# Designing a Helical Minibinder for a DUF2591 Protein

How can a small protein grip a surface that is partly charged and partly oily? This site on a bacterial DUF2591 domain-containing protein combines acid-rich loops and strands with a hydrophobic helical patch. Covering charged groups strips away their water, a cost that new interactions must repay.

Target: MGWEMHITRAESWSESETQPIGSEEWVQRVNQDEELAFDRRNGEFYALWKGQETCWLEWRDGEIYSKSPAEPLYCKMLEIAATLKAQVRDDDDRLYLLPGDLLNPSWATPEAKPSLMQKITGFFKK

Starting binder, with 63 residues in three helices: DGSFFEYMYEHFNDDYKREFKKQFRRYLRAAAKNGIELDLEVKLEIAHAVFKKIVEKIKKEAQ

Predicted structure:
Amino acid sequence: MGWEMHITRAESWSESETQPIGSEEWVQRVNQDEELAFDRRNGEFYALWKGQETCWLEWRDGEIYSKSPAEPLYCKMLEIAATLKAQVRDDDDRLYLLPGDLLNPSWATPEAKPSLMQKITGFFKK
Amino acid sequence: DGSFFEYMYEHFNDDYKREFKKQFRRYLRAAAKNGIELDLEVKLEIAHAVFKKIVEKIKKEAQ
Repeated sequence: MGWEMHITRAESWSESETQPIGSEEWVQRVNQDEELAFDRRNGEFYALWKGQETCWLEWRDGEIYSKSPAEPLYCKMLEIAATLKAQVRDDDDRLYLLPGDLLNPSWATPEAKPSLMQKITGFFKK
Repeated sequence: DGSFFEYMYEHFNDDYKREFKKQFRRYLRAAAKNGIELDLEVKLEIAHAVFKKIVEKIKKEAQ
């Protein structure tokens, strides 16, 4: 399981069920967006962005997530989060607000370190 | 102790891998809220504890 980015209403993505994005909200959001379409081969709530197999978003347990999104998909996630009154957070619940935060995060410091979970998931590699 | 990560990779399906990741994050947050310093050794102990809980859950569901 690699590093993931989450659209969540909760303070932690791991607690999304306490402040959930509803599955019906996700379905409506996908259906209203000409760039998104569900891909039933990968589950009921799995969507592709612009029909690209590497640009996917999946709803589960009250949140929407993707694995290691490149900047274009990340920016789409910021847009989706805004329309759902949610926020984009990584595995460590660090908040991402701007397109530039993916590569130059405002919370990064010389002392910033990958989380143990990021080290664990990086060890496995896809 | 790195061996349980390899076990998870080979034997946990995607649902259990996600459950591990979710429970691990919850335990880390709980420890931090209780003032526990999260150095590498503490994090590894927590990860191993979560791993064991999920393995026990898998075993019970297989019965």

All structures and binding outcomes here are computed predictions, not laboratory measurements. Each round mutates the parent sequence, the best binder so far, and is compared with it.

## Helices 1 and 3 at the hydrophobic patch

Round 1. Once Phe5Tyr and Met8Val are in helix 1, predicted affinity is lower. The binder's Phe5 lies against target Ile120, Phe123 and Phe124, but tyrosine keeps only Phe124. Valine loses methionine's contact with that same ring. Reduced hydrophobic coverage may be responsible, though the mutations cannot be judged separately.

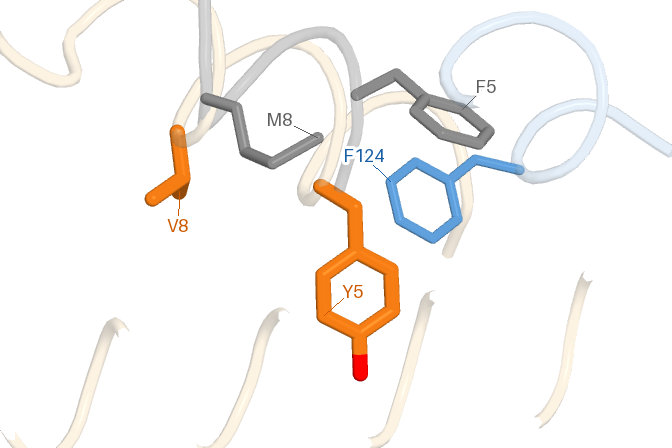
Phe5Tyr and Met8Val near target Phe124, with the old binder overlaid on the new pose, old side chains gray, new ones orange and target residues blue. In every panel, a dashed line is a polar contact in that particular model; the discussion ignores those that don't recur across predictions.

Round 2. With Glu6Gln in helix 1 and Leu44Pro in helix 3, the binder is predicted to perform much like the parent sequence. The pose shifts, glutamine gains contact with target Phe124, and proline gives up leucine's contact with target Leu116. Gain and loss may cancel, and neither mutation is kept.

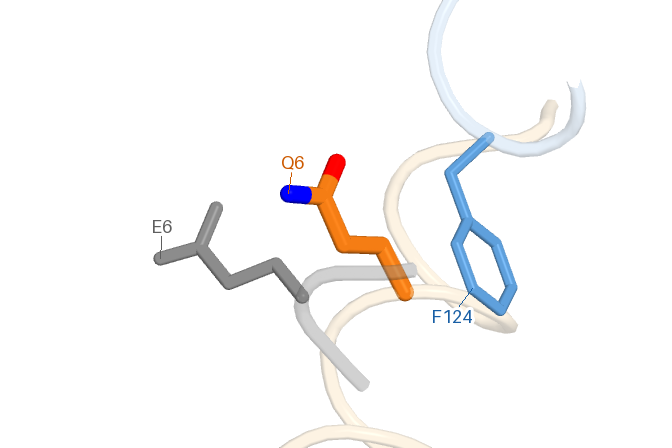
Glu6Gln beside target Phe124.

## Helix 2 and the charged surface

Round 3. Together, Arg18Tyr and Glu19Asp boost predicted affinity. The binder's Arg18 forms salt bridges with target Asp61 and Glu63 but sits near the positive Arg60. In a shifted pose, tyrosine rests against target Trp13, Arg60 and Tyr65 and hydrogen-bonds to Glu63. Aspartate adds a salt bridge to Arg60 that glutamate lacks. Relief of repulsion and added packing plausibly help, and both mutations enter the parent sequence.

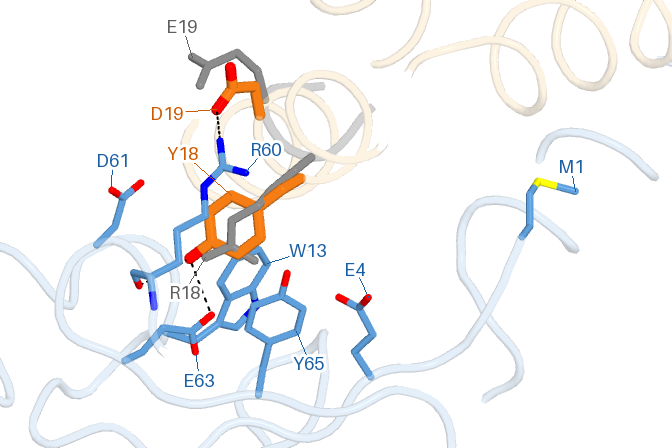
Arg18Tyr and Glu19Asp among target Trp13, Arg60, Asp61, Glu63 and Tyr65.

Round 4. With Arg25Leu in place, expected affinity is far lower. Arginine lies along target Trp13 and Ser14, hydrogen-bonds to the Asp92 backbone and pairs with Asp93. Leucine retains only the Trp13 contact, suggesting that this acidic loop needs a long, positively charged partner.

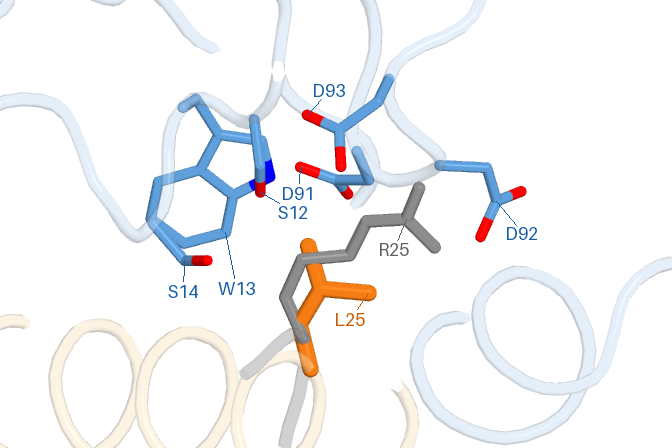
Arg25Leu near target Trp13, Ser14, Asp92 and Asp93.

Round 5. The Tyr18Leu binder is predicted to underperform the parent sequence by a wide margin. Leucine has neither the ring that meets target Trp13, Arg60 and Tyr65 nor the hydroxyl that bonds to Glu63. The variant cannot be placed reliably on the target, so its contacts are unknown.

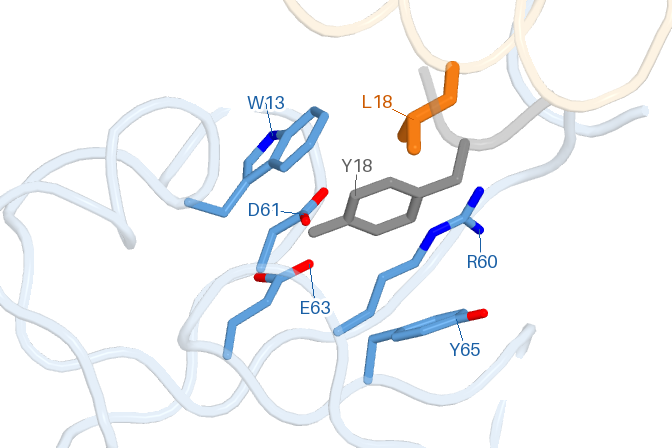
Tyr18Leu with target Trp13, Arg60, Glu63 and Tyr65.

Round 6. Tyr27Gln raises predicted affinity and joins the parent sequence. Neither side chain touches the target consistently. The pose shifts, bringing binder Lys17 against target Met1, while binder Asp19 loses its salt bridge to target Arg60. The contacts do not explain the gain.

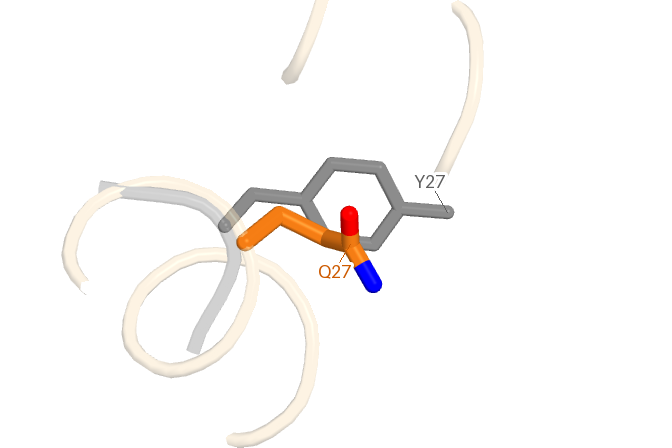
Tyr27Gln, with no target residue near enough to draw.

Round 7. Once Tyr18Arg restores the original residue, predicted affinity is far lower. Arginine regains salt bridges to target Asp61 and Glu63, but loses the Trp13 contact and again puts positive charge beside Arg60. This reversal isolates tyrosine's value: with round 5, it suggests that the position needs an uncharged ring able to hydrogen-bond.

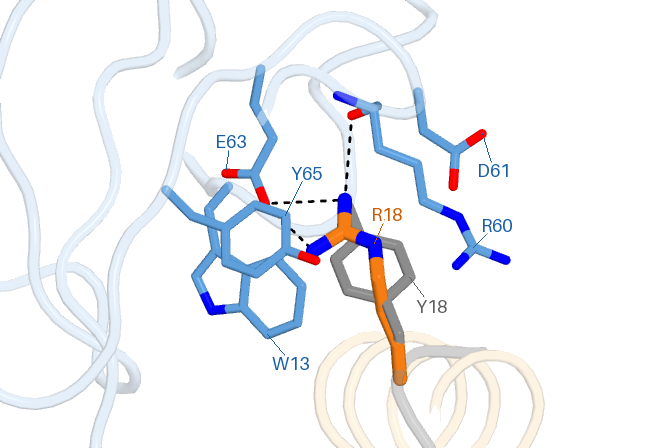
Tyr18Arg among target Trp13, Arg60, Asp61, Glu63 and Tyr65.

Round 8. Carrying Lys21Pro, the binder falls far below the parent sequence in the prediction. Lysine contacts target Met1 and Trp13, hydrogen-bonds to the Gly2 backbone and forms salt bridges with Glu4 and Asp91. The variant has no trustworthy pose. Proline removes the charge and may also distort helix 2, so either could be the cause.

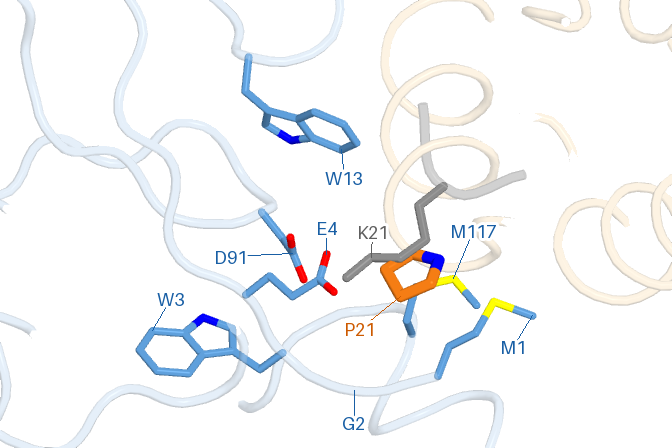
Lys21Pro overlaid on the earlier pose, near target Met1, Gly2, Glu4, Trp13 and Asp91.

## Helix 2 and its flanking helices

Round 9. Lys17Leu leaves predicted affinity essentially intact and is not adopted. Leucine touches target Met1 just as lysine does, so the charge appears dispensable. Binder Asp19 regains its salt bridge to target Arg60 but also approaches the negative Asp61.

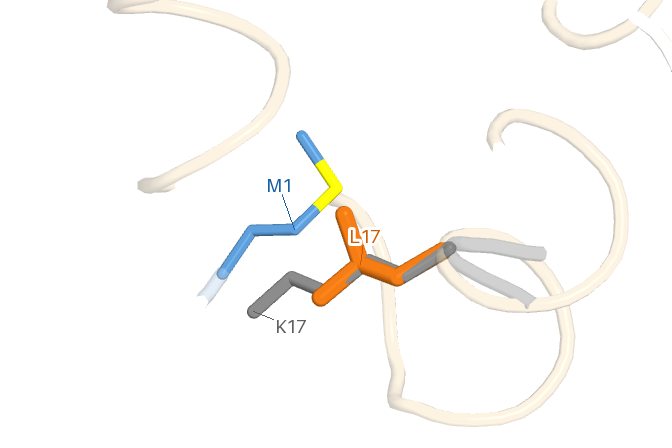
Lys17Leu beside target Met1.

Round 10. Once Arg25Asn and, in helix 3, Ile58Tyr are present, expected affinity is far lower. Asparagine hydrogen-bonds to target Ser12, Ser14 and the Asp91 backbone, but loses arginine's links to Asp92 and Asp93. Tyrosine only grazes target Arg60, where isoleucine has no regular contact. The lost arginine is the likelier cause, given round 4.

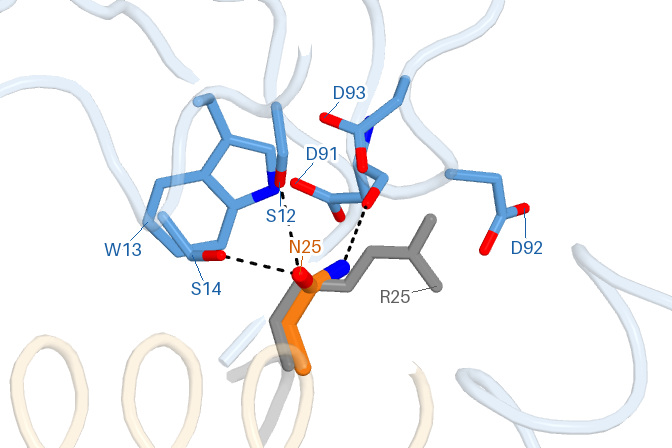
Arg25Asn near target Ser12, Ser14, Asp91, Asp92 and Asp93.

Round 11. The Lys17Phe binder is predicted to roughly match the parent sequence, which stays. The ring finds no lasting partner, and binder positions 17 and 21 both lose touch with target Met1. Those contacts seem to matter little.

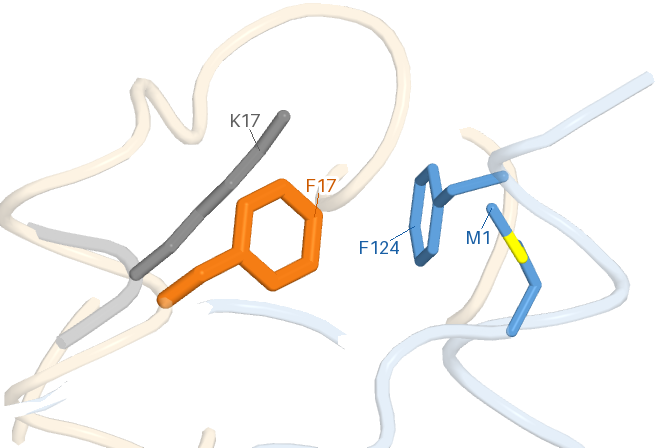
Lys17Phe with target Met1 and Phe124.

Round 12. Phe24Ala compromises predicted affinity. The binder's phenylalanine reaches from helix 2 to target Leu116 and Met117, whereas alanine reaches neither. Binder Phe5 also loses target Ile120. Hydrophobic bulk here probably helps seat the binder on the helical patch.

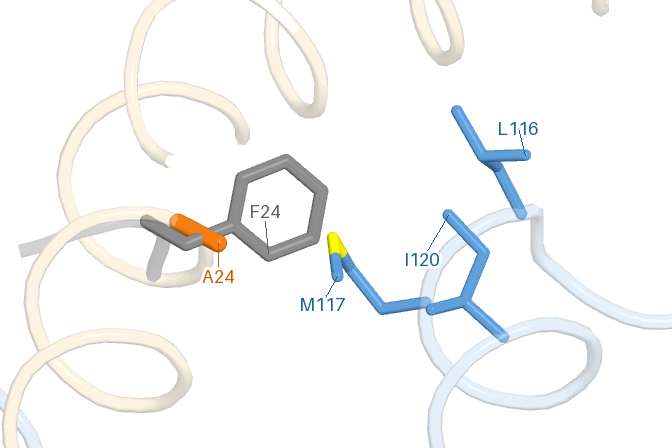
Phe24Ala facing target Leu116, Met117 and Ile120.

Round 13. With Arg25Asn and, in helix 3, Leu40Glu, computed affinity is far lower. Position 40 stays clear of the target with either residue. Asparagine repeats its hydrogen bonds from round 10 and again lacks the salt bridge to target Asp93, although glutamate might separately disturb the binder's fold.

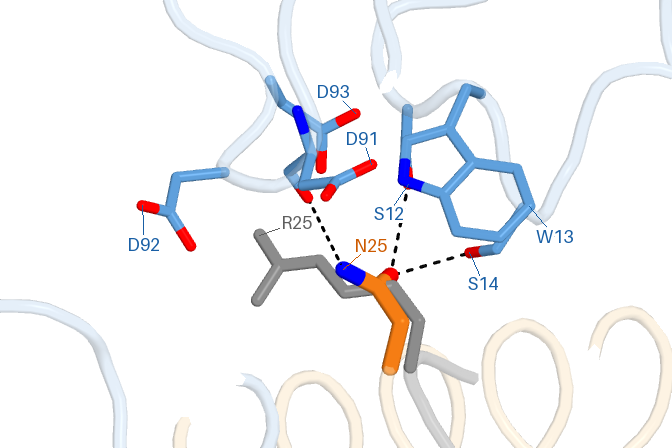
Arg25Asn among target Ser12, Ser14, Asp91 and Asp93.

Round 14. With Met8Ala in helix 1, the binder is predicted to underperform the parent sequence. In this background, neither residue contacts the target steadily. However, binder Lys17 and Lys21 lose target Met1, and Lys21 loses its hydrogen bond to target Gly2. Methionine may support the interface indirectly.

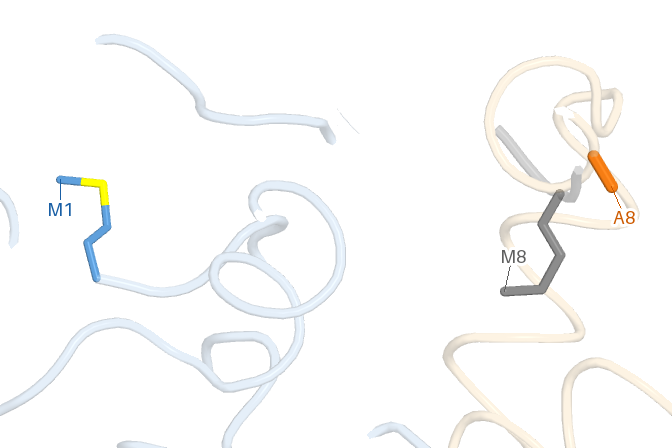
Met8Ala near target Met1.

Round 15. Arg25Asn with Phe51Tyr sharply reduces predicted affinity. Neither ring at position 51, in helix 3, engages the target. Asparagine touches target Trp13 and hydrogen-bonds to Ser12 and Ser14, but misses Asp92 and Asp93. It is not tested alone, yet the recurring drop suggests that neutral hydrogen bonds cannot replace arginine's charge and reach.

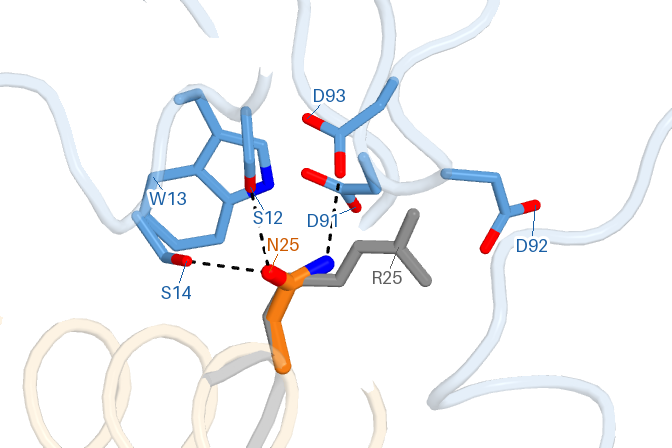
Arg25Asn beside target Ser12, Trp13, Ser14, Asp92 and Asp93.

## Helices 1 and 2 across the site

Round 16. Once Gly2Tyr and Asp15Ser are in the sequence, predicted affinity is higher. Tyrosine gives helix 1 a contact with target Phe123 that glycine lacks. Serine, in helix 2, trades aspartate's salt bridge with target Arg60 for a hydrogen bond, while the backbone hydrogen bond persists. Either change could account for the gain, and both enter the parent sequence.

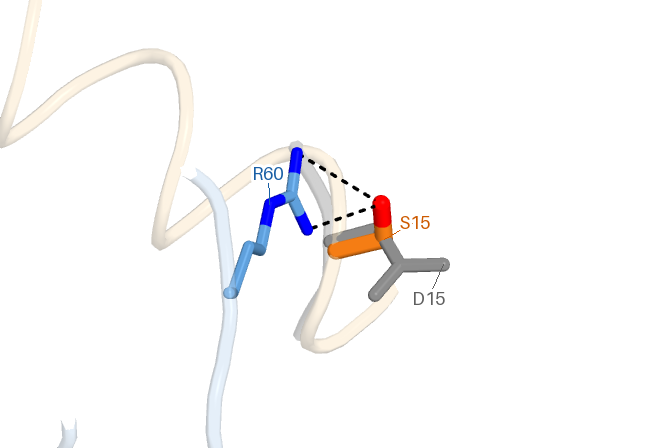
Asp15Ser beside target Arg60.

Round 17. With Phe5Tyr and Lys22Arg, the binder is predicted to fare far worse than the parent sequence. Tyrosine loses phenylalanine's contacts with target Ile120 and Phe124, perhaps because its hydroxyl suits that oily surface poorly. Arginine keeps lysine's salt bridge to target Glu17 and adds a hydrogen bond to the Ser14 backbone, but loses Asp61. Both losses may contribute.

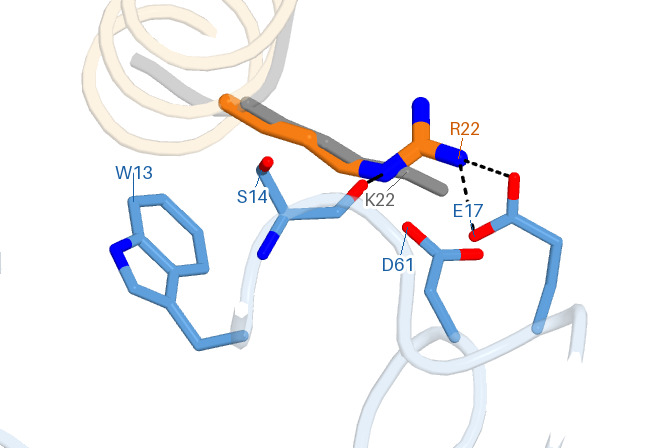
Lys22Arg among target Trp13, Ser14, Glu17 and Asp61.

Round 18. Arg25Asn with Arg26Gln severely compromises predicted affinity. Both amides hydrogen-bond to target Ser14, but the arginines' salt bridges to Asp93 and Glu15 disappear. The pose shifts, breaking hydrogen bonds from binder Ser15 to target Arg60 and from binder Tyr18 to target Glu63. Since every other replacement of Arg25 also fares poorly, Arg26's share remains uncertain.

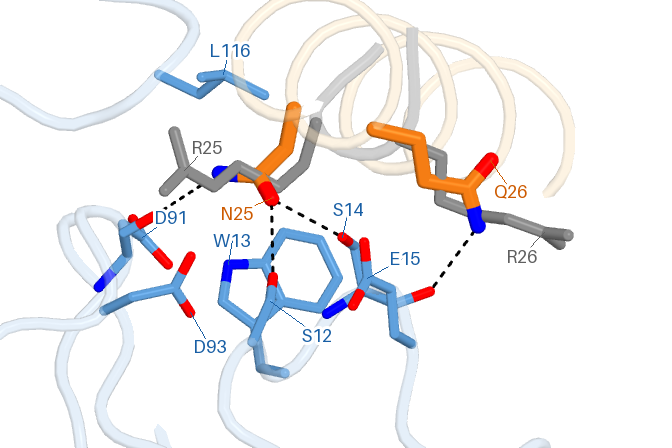
Arg25Asn and Arg26Gln near target Ser12, Ser14, Glu15 and Asp93.

## The whole interface

The best design comes from round 16 and carries Gly2Tyr, Asp15Ser, Arg18Tyr, Glu19Asp and Tyr27Gln. It is predicted to bind far better than the starting binder, with a confidently modelled interface.

Final binder: DYSFFEYMYEHFNDSYKYDFKKQFRRQLRAAAKNGIELDLEVKLEIAHAVFKKIVEKIKKEAQ

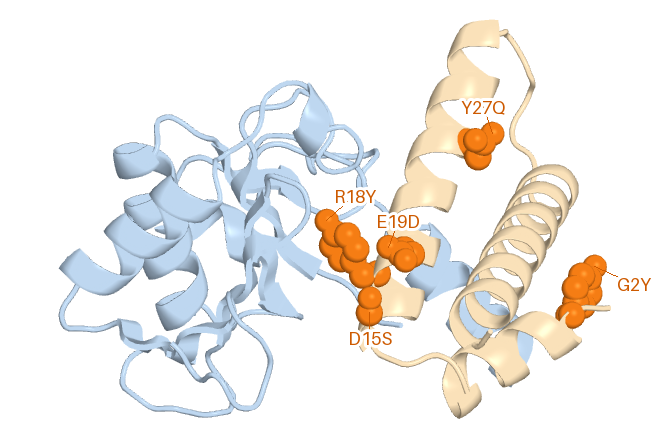
The final complex, with the target pale blue, the binder pale orange and side chains that differ from the start shown as orange spheres.

The predictions favor an interface carried by binder helix 2. Position 18 wants tyrosine, packed among target Trp13, Arg60 and Tyr65 and hydrogen-bonded to Glu63. Position 25 wants arginine, reaching target Asp92 and Asp93. Binder Lys21, Lys22 and Arg26 supply further positive charge to the acidic surface, though the evidence for each is less direct.

At the hydrophobic patch, the predictions favor binder Phe24 against target Leu116 and Met117, and probably Phe5 against target Ile120 and Phe124, with Met8 retained. Binder Tyr2 and Ser15 are favored as a pair, and Gln27 for reasons that remain unclear. Position 17 tolerates both charged and hydrophobic residues.

They argue against arginine or leucine at position 18, shorter neutral side chains at 25, proline at 21, and alanine at 8 or 24.